Researcher: A valine at the very tip of the target's chain stands out at this site, lying against a helix and a strand of a 93-residue minibinder. The target is a Streptomyces GIY-YIG nuclease family protein, possibly one domain of it.

Target: MLRWNSAVSRAVVDLLGDDLTITDPQVRPLQPRIPERLHHVGLYIALGVTYEILYVGMTERMHTAFATGDRLREHLTEQNKRDRWESVVELPLREDLERRQVARLETRVGVLLGRPGGHRPRKSHV

Starting binder: MIILLYPPVETKYGPIEWAVKYDDGKLEIAAAGFKKISKEKRKEFIKKVVEIMKKYKNAYILEWDNSSNFNMEAEEKDIPKIAKKFLEILKSL

Co-folded model of the target and the binder:
Amino acid sequence: MLRWNSAVSRAVVDLLGDDLTITDPQVRPLQPRIPERLHHVGLYIALGVTYEILYVGMTERMHTAFATGDRLREHLTEQNKRDRWESVVELPLREDLERRQVARLETRVGVLLGRPGGHRPRKSHV
Amino acid sequence: MIILLYPPVETKYGPIEWAVKYDDGKLEIAAAGFKKISKEKRKEFIKKVVEIMKKYKNAYILEWDNSSNFNMEAEEKDIPKIAKKFLEILKSL
């Protein structure tokens, strides 16, 4: 399982390029409270206790100032996510991106990080 | 650890995003964009990728609705030829 580190962070920053509005994404704990970063459009990466990459998501909420924080609160209504998710990396994006562009960036980051799906995969041995 | 992000492959079903990851003898190809591809075409695609993978030890596939991860034991020097063959299969969609 891929874990978040400086090499992974640089790969994500390079992938997002000018669409990313910050220079150095930081790992922020979800306890005691979910981080509040002011932005409307972004991606986020949920991490486990040893920085294992658990989830890659997106948010686009032009009517709320804390789009990622609001989305994270929704996720954490689920017990299994509350139990496993320890920290998050927030990736704010340009506000002029269309929802399809944000979804494509989410897919690319998911492929890069090895978390392209949210459900249990079907495993087949070769 | 090596992480290689390749340009997406444009298909009539939309773009396929893919990357190759290598760490300590473990090679993974992660790909996404399969949701609009017919079940029959996806099985045909998987069968072609299996022909690459069966040359390597401990090979396995993880499949989701929109994505697949192809895992195998390989050497770092194998990355270019595996990636090239995978790209050729993607272009055949």
């Amino acid at each position: 399982m891929l874990r978040w580190n400086s090499a992974v962070s640089r790969a994500v920053v390079d992938l997002l390029g000018d669409d990313l509005t910050i220079t150095d994404p930081q790992v922020r704990p979800l306890q005691p409270r979910i981080p509040e970063r002011l932005h409307h459009v972004g991606l986020y990466i949920a991490l486990g206790v040893t920085y294992e990459i658990l989830y890659v998501g997106m948010t686009e909420r032009m009517h709320t100032a804390f789009a990622t924080g609001d989305r994270l609160r929704e996720h954490l209504t689920e017990q299994n996510k509350r139990d496993r998710w320890e920290s998050v990396v927030e990736l704010p994006l340009r506000e002029d991106l269309e929802r399809r562009q944000v979804a494509r960036l989410e897919t690319r980051v998911g492929v890069l990080l090895g978390r392209p799906g949210g459900h249990r995969p079907r495993k087949s041995h070769v | 650890m090596i992480i290689l992000l390749y340009p997406p492959v444009e298909t009539k079903y939309g773009p396929i995003e893919w990357a190759v990851k290598y760490d300590d003898g473990k090679l993974e190809i992660a790909a996404a964009g399969f949701k609009k591809i017919s079940k029959e075409k996806r099985k045909e695609f998987i069968k072609k990728v299996v022909e690459i993978m069966k040359k390597y030890k401990n090979a396995y596939i993880l499949e989701w609705d929109n994505s697949s991860n192809f895992n195998m034991e390989a050497e770092e020097k194998d990355i270019p030829k595996i990636a090239k063959k995978f790209l050729e299969i993607l272009k055949s969609l």

Modeller: Every structure and binding outcome here is computed, not measured. Binder strand 2 lies against the target helix around Val111, while strand 4 pairs with the target's tail, Arg122 to Val126. Each variant is made from, and compared with, the best design so far.

Researcher: Binder Glu17 forms salt bridges with target Arg104 and Arg108, Ala19 touches Val111, and Glu28 grazes Gly114. Does changing Glu17 to Trp, Ala19 to Trp and Glu28 to Leu weaken or strengthen the association?

Modeller: It greatly weakens it in the prediction, leaving no reliable binding arrangement. Lost charge pairing and crowding by two large rings are plausible causes.

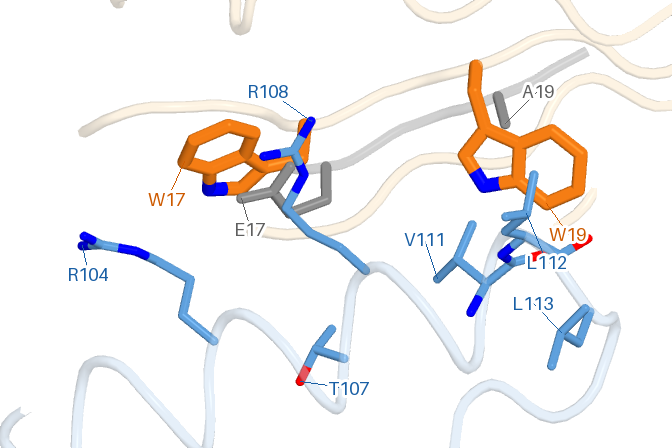
Glu17 to Trp and Ala19 to Trp, with old side chains gray, new ones orange, and target residues including Arg104, Arg108 and Val111 blue. Here and below, any dashes link polar atoms that lie close in one sampled model; the description keeps to bonds found in a majority of the models.

Researcher: What's the verdict on Leu4 to Tyr, Leu5 to Ala and Leu62 to Glu? Leu4 has no steady partner, Leu5 meets target Leu15, and Leu62 rests on Pro121 and Lys123.

Modeller: Favourable: predicted binding improves, and all three carry forward. Tyr4 and Ala5 only skim the target, and Glu62 keeps Pro121. Binder Ala19 gains target Leu112, and Lys21 reaches target Leu2. The sheet may sit closer, but no single substitution can take the credit.

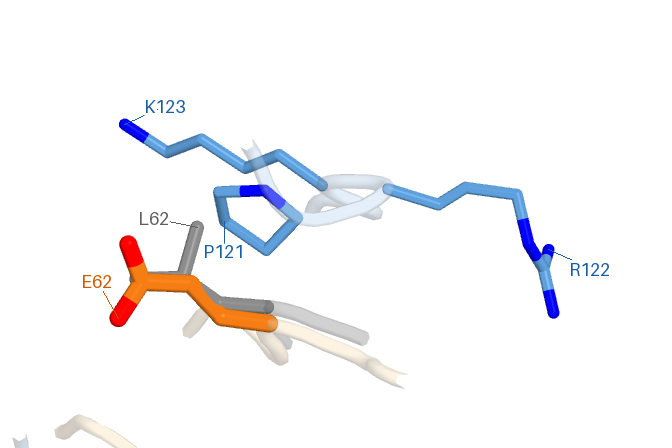
Leu62 to Glu, with target Pro121, Arg122 and Lys123.

Researcher: Ala19 now touches target Val111 and Leu112, Lys54 brushes Val126, and Tyr60 lies on Lys123 and His125. Do Ala19 to Ser, Lys54 to Gly and Tyr60 to Asn make a better or worse binder?

Modeller: A much worse one, as modelled. Ser19 hydrogen-bonds to the Val111 backbone but loses Leu112, while Gly54 and Asn60 keep the same partners. Asparagine probably covers less surface, and glycine may destabilize the binder's helix.

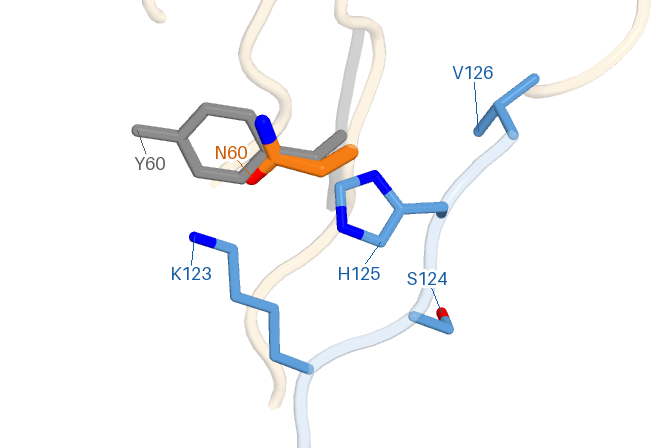
Tyr60 to Asn, with target Lys123 and His125.

Researcher: Are Ile3 to Val, Lys54 to Met and Trp64 to Lys worth it? Ile3 contacts target Ala11 and Leu112, and Lys54 grazes Val126. Trp64 sits against Pro116, His119 and Pro121, hydrogen-bonding to the His119 backbone.

Modeller: Probably not; binding is predicted to fall sharply. No dependable complex emerges. Lysine presumably cannot replace a broad ring against the prolines, though that substitution isn't isolated.

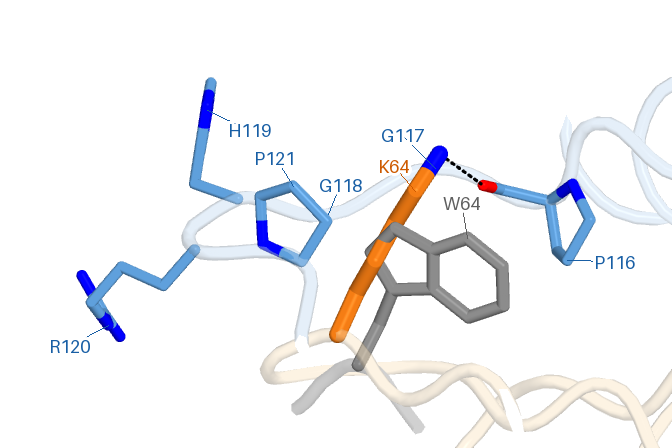
Trp64 to Lys, with the target loop from Pro116 to Pro121.

Researcher: Tyr6 skims target Arg108, Glu17 pairs with Arg104 and Arg108, and Glu62 touches Pro121. Say what Tyr6 to Phe, Glu17 to Leu and Glu62 to Lys do to the interaction.

Modeller: They loosen the computed interaction severely, and the binder's placement becomes uncertain. Removing two acids and adding a base likely suits this positively charged surface poorly.

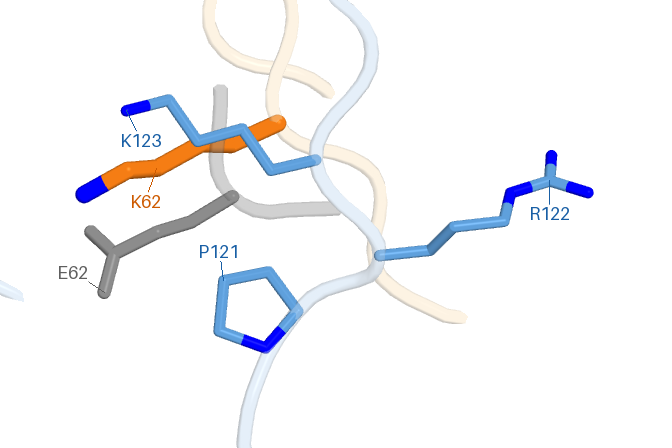
Glu62 to Lys, with target Pro121, Arg122 and Lys123.

Researcher: Tell me whether Glu17 to Tyr alone affects binding, given that glutamate's salt bridges to target Arg104 and Arg108.

Modeller: It seems to: predicted binding weakens. Tyr17 lies against Arg104, Thr107 and Arg108, but both salt bridges disappear. Aromatic contact apparently cannot make up for the negative charge.

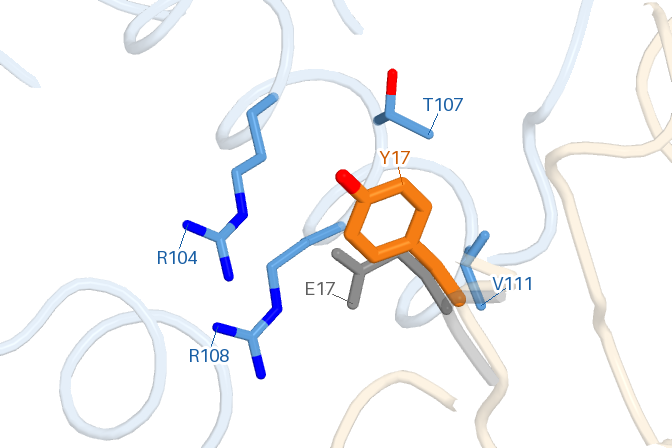
Glu17 to Tyr, with target Arg104, Thr107 and Arg108.

Researcher: Ala32 lightly touches target Thr107 and Val111, Glu63 holds Arg122 by a backbone hydrogen bond and a salt bridge, and Asn69 grazes Gly114. Do Ala32 to Tyr, Glu63 to His and Asn69 to Thr weaken or strengthen the association?

Modeller: They are predicted to weaken it greatly. Tyr32 presses on Thr107 and Val111, but binder Ala30 loses Val111. His63 keeps the backbone bond without the salt bridge, and Thr69 has no steady partner. Crowding and lost charge may both contribute.

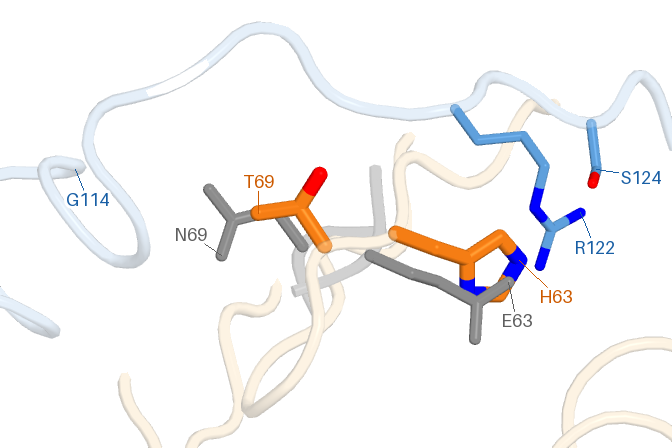
Glu63 to His and Asn69 to Thr, with target Gly114 and Arg122.

Researcher: What's the verdict on Ile3 to Tyr, Ala19 to Ile and Ala32 to Ile? Ile3 meets target Ala11 and Leu112, Ala19 meets Val111 and Leu112, and Ala32 skims Thr107 and Val111.

Modeller: Unfavourable, with far weaker predicted binding. Tyr3 adds target Asp14 and Leu15, Ile19 trades Leu112 for Arg108, and Ile32 makes fuller contact. Yet binder Ala30 loses Val111 and Trp64 loses Pro116, suggesting that extra bulk shifts the sheet.

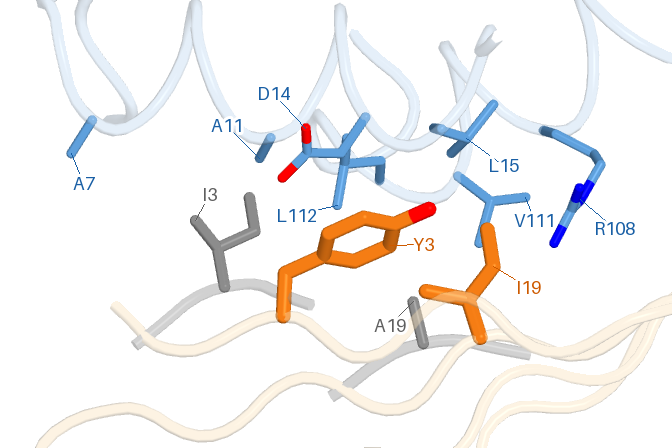
Ile3 to Tyr and Ala19 to Ile, with target Ala11, Leu15, Val111 and Leu112.

Researcher: Glu63 has its backbone bond and salt bridge to target Arg122. Does Glu63 to Asp make a better or worse binder?

Modeller: Neither; predicted binding stays comparable, and Glu63 remains. Asp63 keeps both links, so a shorter acid seems adequate, although binder Trp64 and Ser67 stop packing against target Pro116.

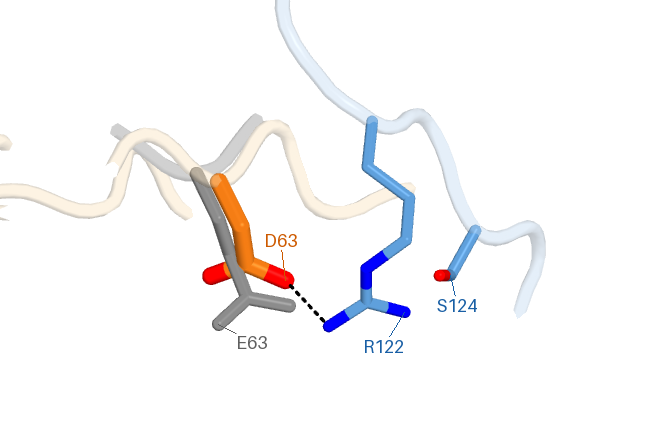
Glu63 to Asp, with target Arg122 and Ser124.

Researcher: Met1 touches target Leu2, Ala32 brushes Thr107 and Val111, and Asn69 skims Gly114. Are Met1 to Leu, Ala32 to Lys and Asn69 to Phe worth it?

Modeller: Probably not; a steep fall in binding is predicted. Without a credible complex, contacts can't explain it, though Lys32 might be repelled by the target helix's arginines.

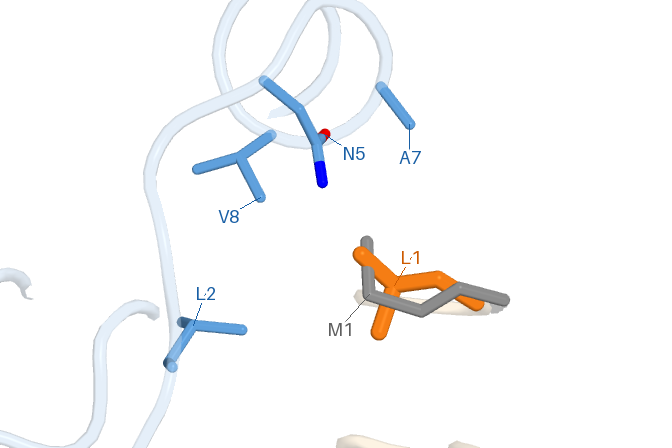
Met1 to Leu, with target Leu2, Asn5 and Val8.

Researcher: Say what Glu28 to Asn does to the interaction. That glutamate, on strand 3, just grazes target Gly114.

Modeller: It tightens the modelled interaction greatly and is carried forward. Asn28 still only grazes Gly114, but binder Lys21 gains a hydrogen bond to the target's Val111 backbone and contact with Leu112 and Leu113. Perhaps removing a nearby negative charge frees the lysine to engage the end of that helix.

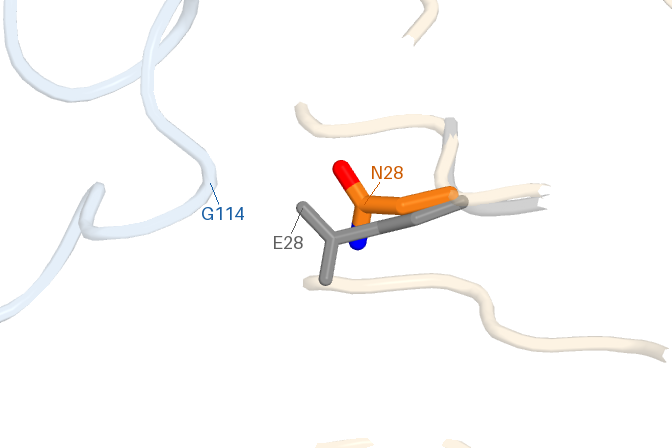
Glu28 to Asn, with target Gly114.

Researcher: Lys54, on the binder's helix, brushes target Val126. Tell me whether Lys54 to Leu affects binding.

Modeller: It doesn't appear to in the prediction, so Lys54 stays. Leu54 makes fuller contact with Val126, but binder Val50, Met53 and Ile61 may already cover that valine well enough.

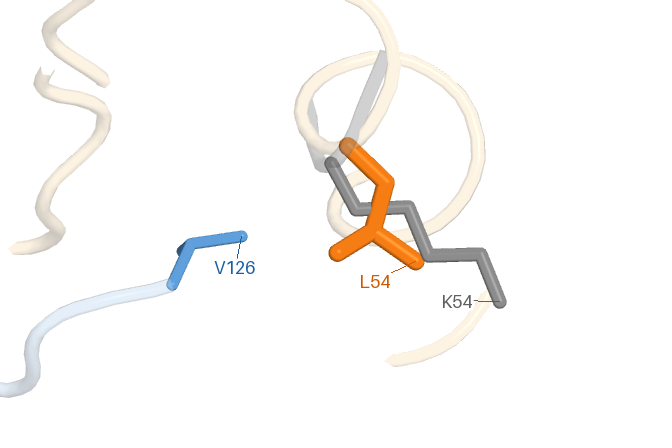
Lys54 to Leu, with target Val126.

Researcher: Glu17 pairs with target Arg104 and Arg108, Ile61 shares a backbone hydrogen bond with Ser124 and touches Val126, and Glu62 meets Pro121. Do Glu17 to Arg, Ile61 to Val and Glu62 to Pro weaken or strengthen the association?

Modeller: They weaken it drastically, as computed, with no trustworthy placement. Arg17 would face like charges, and proline probably distorts the pairing strand.

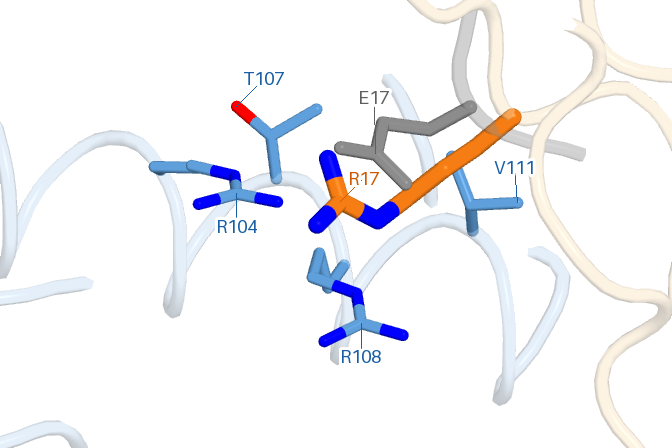
Glu17 to Arg, laid onto the earlier design's pose, with target Arg104 and Arg108.

Researcher: What's the verdict on Glu17 to Arg and Ile61 to Val with Ala30 to Tyr? The first two start from those same contacts, and Ala30 rests on target Val111.

Modeller: Unfavourable, with much weaker binding expected. The binder finds no convincing fit. Charge repulsion is again plausible, and tyrosine may be too large against Val111.

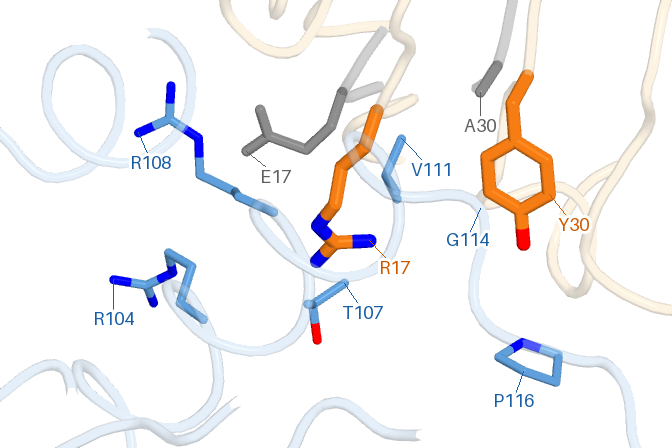
Glu17 to Arg and Ala30 to Tyr, with target Arg104, Arg108 and Val111.

Researcher: Ala5 skims target Leu15 and Leu112, Met53 touches Val126, and Glu63 now holds Arg122 through the backbone only. Do Ala5 to Leu, Met53 to Val and Glu63 to Asp make a better or worse binder?

Modeller: A worse one, by prediction. Leu5 regains Leu15 and Asp63 keeps the backbone bond, but Val53 hardly reaches Val126. Binder Ile3 loses target Ala11, and Ala19 loses Leu112. Since Asp63 alone is neutral in an earlier design, the other two are likelier causes.

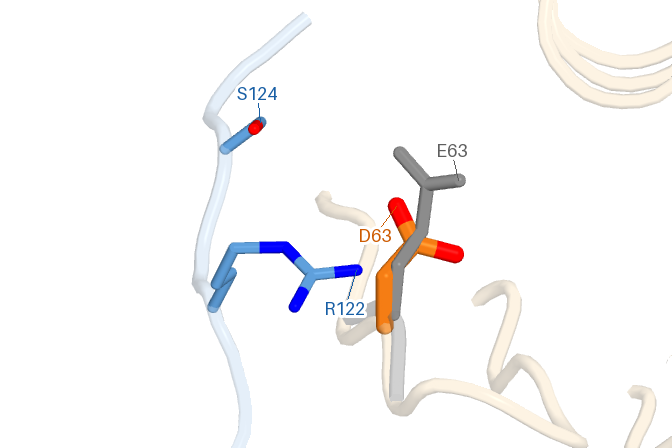
Glu63 to Asp, with target Arg122 and Ser124.

Researcher: Are Ala19 to Arg, Tyr60 to Asp and Trp64 to Val worth it? Ala19 meets target Val111 and Leu112, and Tyr60 meets Lys123 and His125. Trp64 covers Pro116, Gly117 and Pro121 and bonds to the His119 backbone.

Modeller: Probably not; predicted binding drops heavily, with no well-defined complex. Likely reasons are the loss of two aromatic surfaces and a long, charged side chain facing a hydrophobic patch.

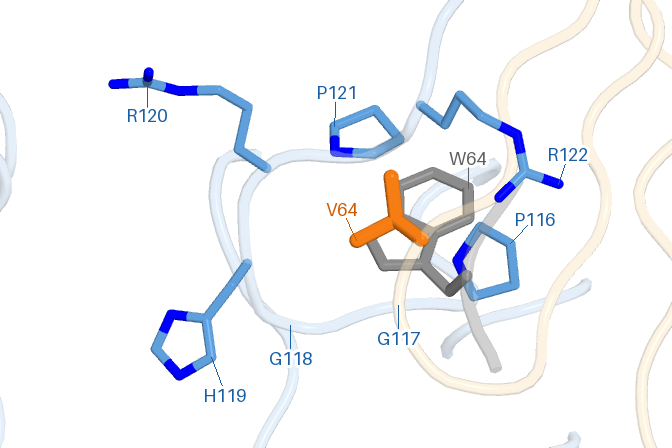
Trp64 to Val, laid onto the earlier design's pose, with target Pro116, His119 and Pro121.

Researcher: Ala32 grazes target Thr107 and Val111, while Tyr60 and Ile61 line the tail from Lys123 to Val126. Say what Ala32 to Ile, Tyr60 to Trp and Ile61 to Gln do to the interaction.

Modeller: They loosen the predicted interaction severely, leaving the binding geometry unresolved. Polar glutamine may suit Val126 poorly, and the two larger side chains may crowd the interface.

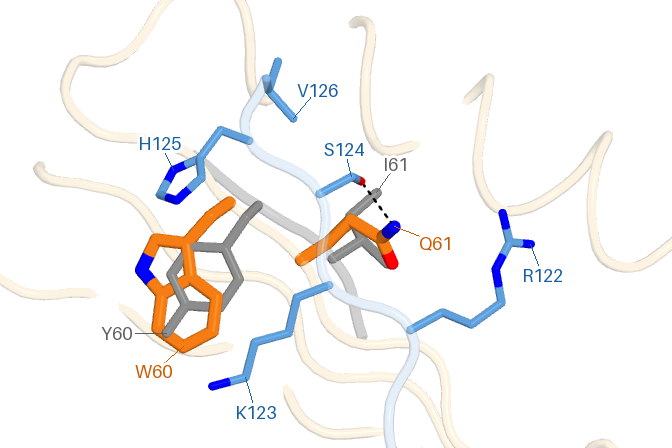
Tyr60 to Trp and Ile61 to Gln, with target Arg122 through Val126.

Researcher: Ala5 brushes target Leu15 and Leu112, Lys36 has no steady partner, and Glu62 touches Pro121. Tell me whether Ala5 to Pro, Lys36 to Asn and Glu62 to Leu affect binding.

Modeller: They seem to: modelled binding weakens greatly. Pro5 sits against both leucines, Asn36 stays clear, and Leu62 adds target Lys123, while binder Tyr60 loses His125. Proline may disturb strand 1, and losing an acid beside the basic tail could add to the cost.

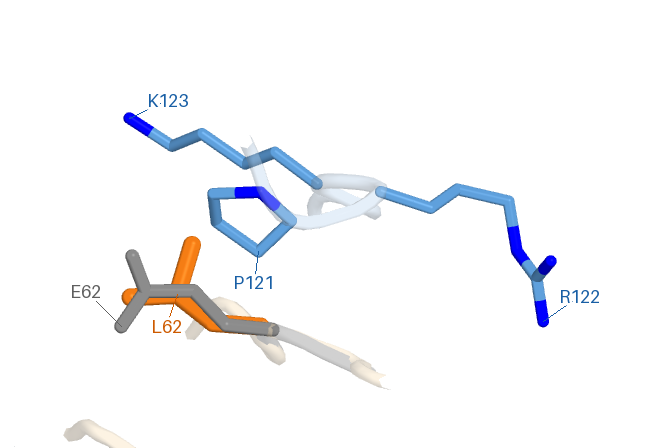
Glu62 to Leu, with target Pro121, Arg122 and Lys123.

Researcher: Which design comes out best overall?

Modeller: The one combining Leu4 to Tyr, Leu5 to Ala, Leu62 to Glu and Glu28 to Asn. It is predicted to bind far better than the start, with a confidently modelled interface.

Its sequence: MIIYAYPPVETKYGPIEWAVKYDDGKLNIAAAGFKKISKEKRKEFIKKVVEIMKKYKNAYIEEWDNSSNFNMEAEEKDIPKIAKKFLEILKSL

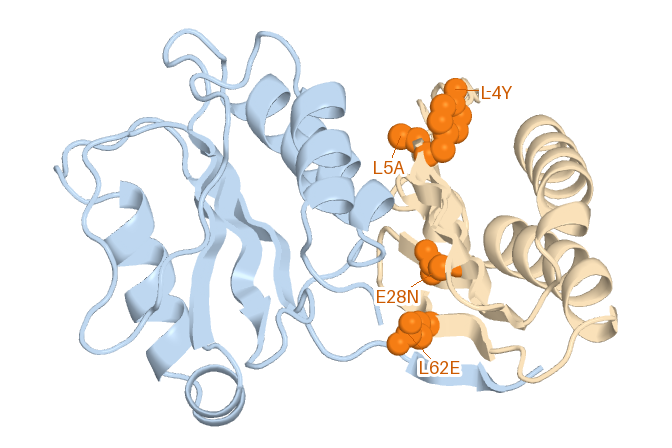
The whole final complex, with the target pale blue, the binder pale orange, and side chains that differ from the start as orange spheres.

Researcher: So what does this target want from a binder?

Modeller: Along the target helix, the predictions favor an acid at binder position 17, facing Arg104 and Arg108, and alanines at 19, 30 and 32, near Val111. Binder Lys21 bonds to the backbone at the helix's end, apparently helped by neutral Asn28.

Along the tail, they favor backbone pairing through binder positions 59, 61 and 63, with either acid at 63, and hydrophobic Val50, Met53 and Ile61 around target Val126. Binder Tyr60 supplies a ring against Lys123 and His125, and Trp64 another against Pro116 and Pro121, while Ser67 and Asn69 hydrogen-bond to that target loop's backbone.

They disfavor losing the acid at 17. On less direct evidence, since those substitutions come in groups, they also argue against adding bulk or positive charge opposite the target helix, putting proline in the strands, and removing the rings at 60 and 64.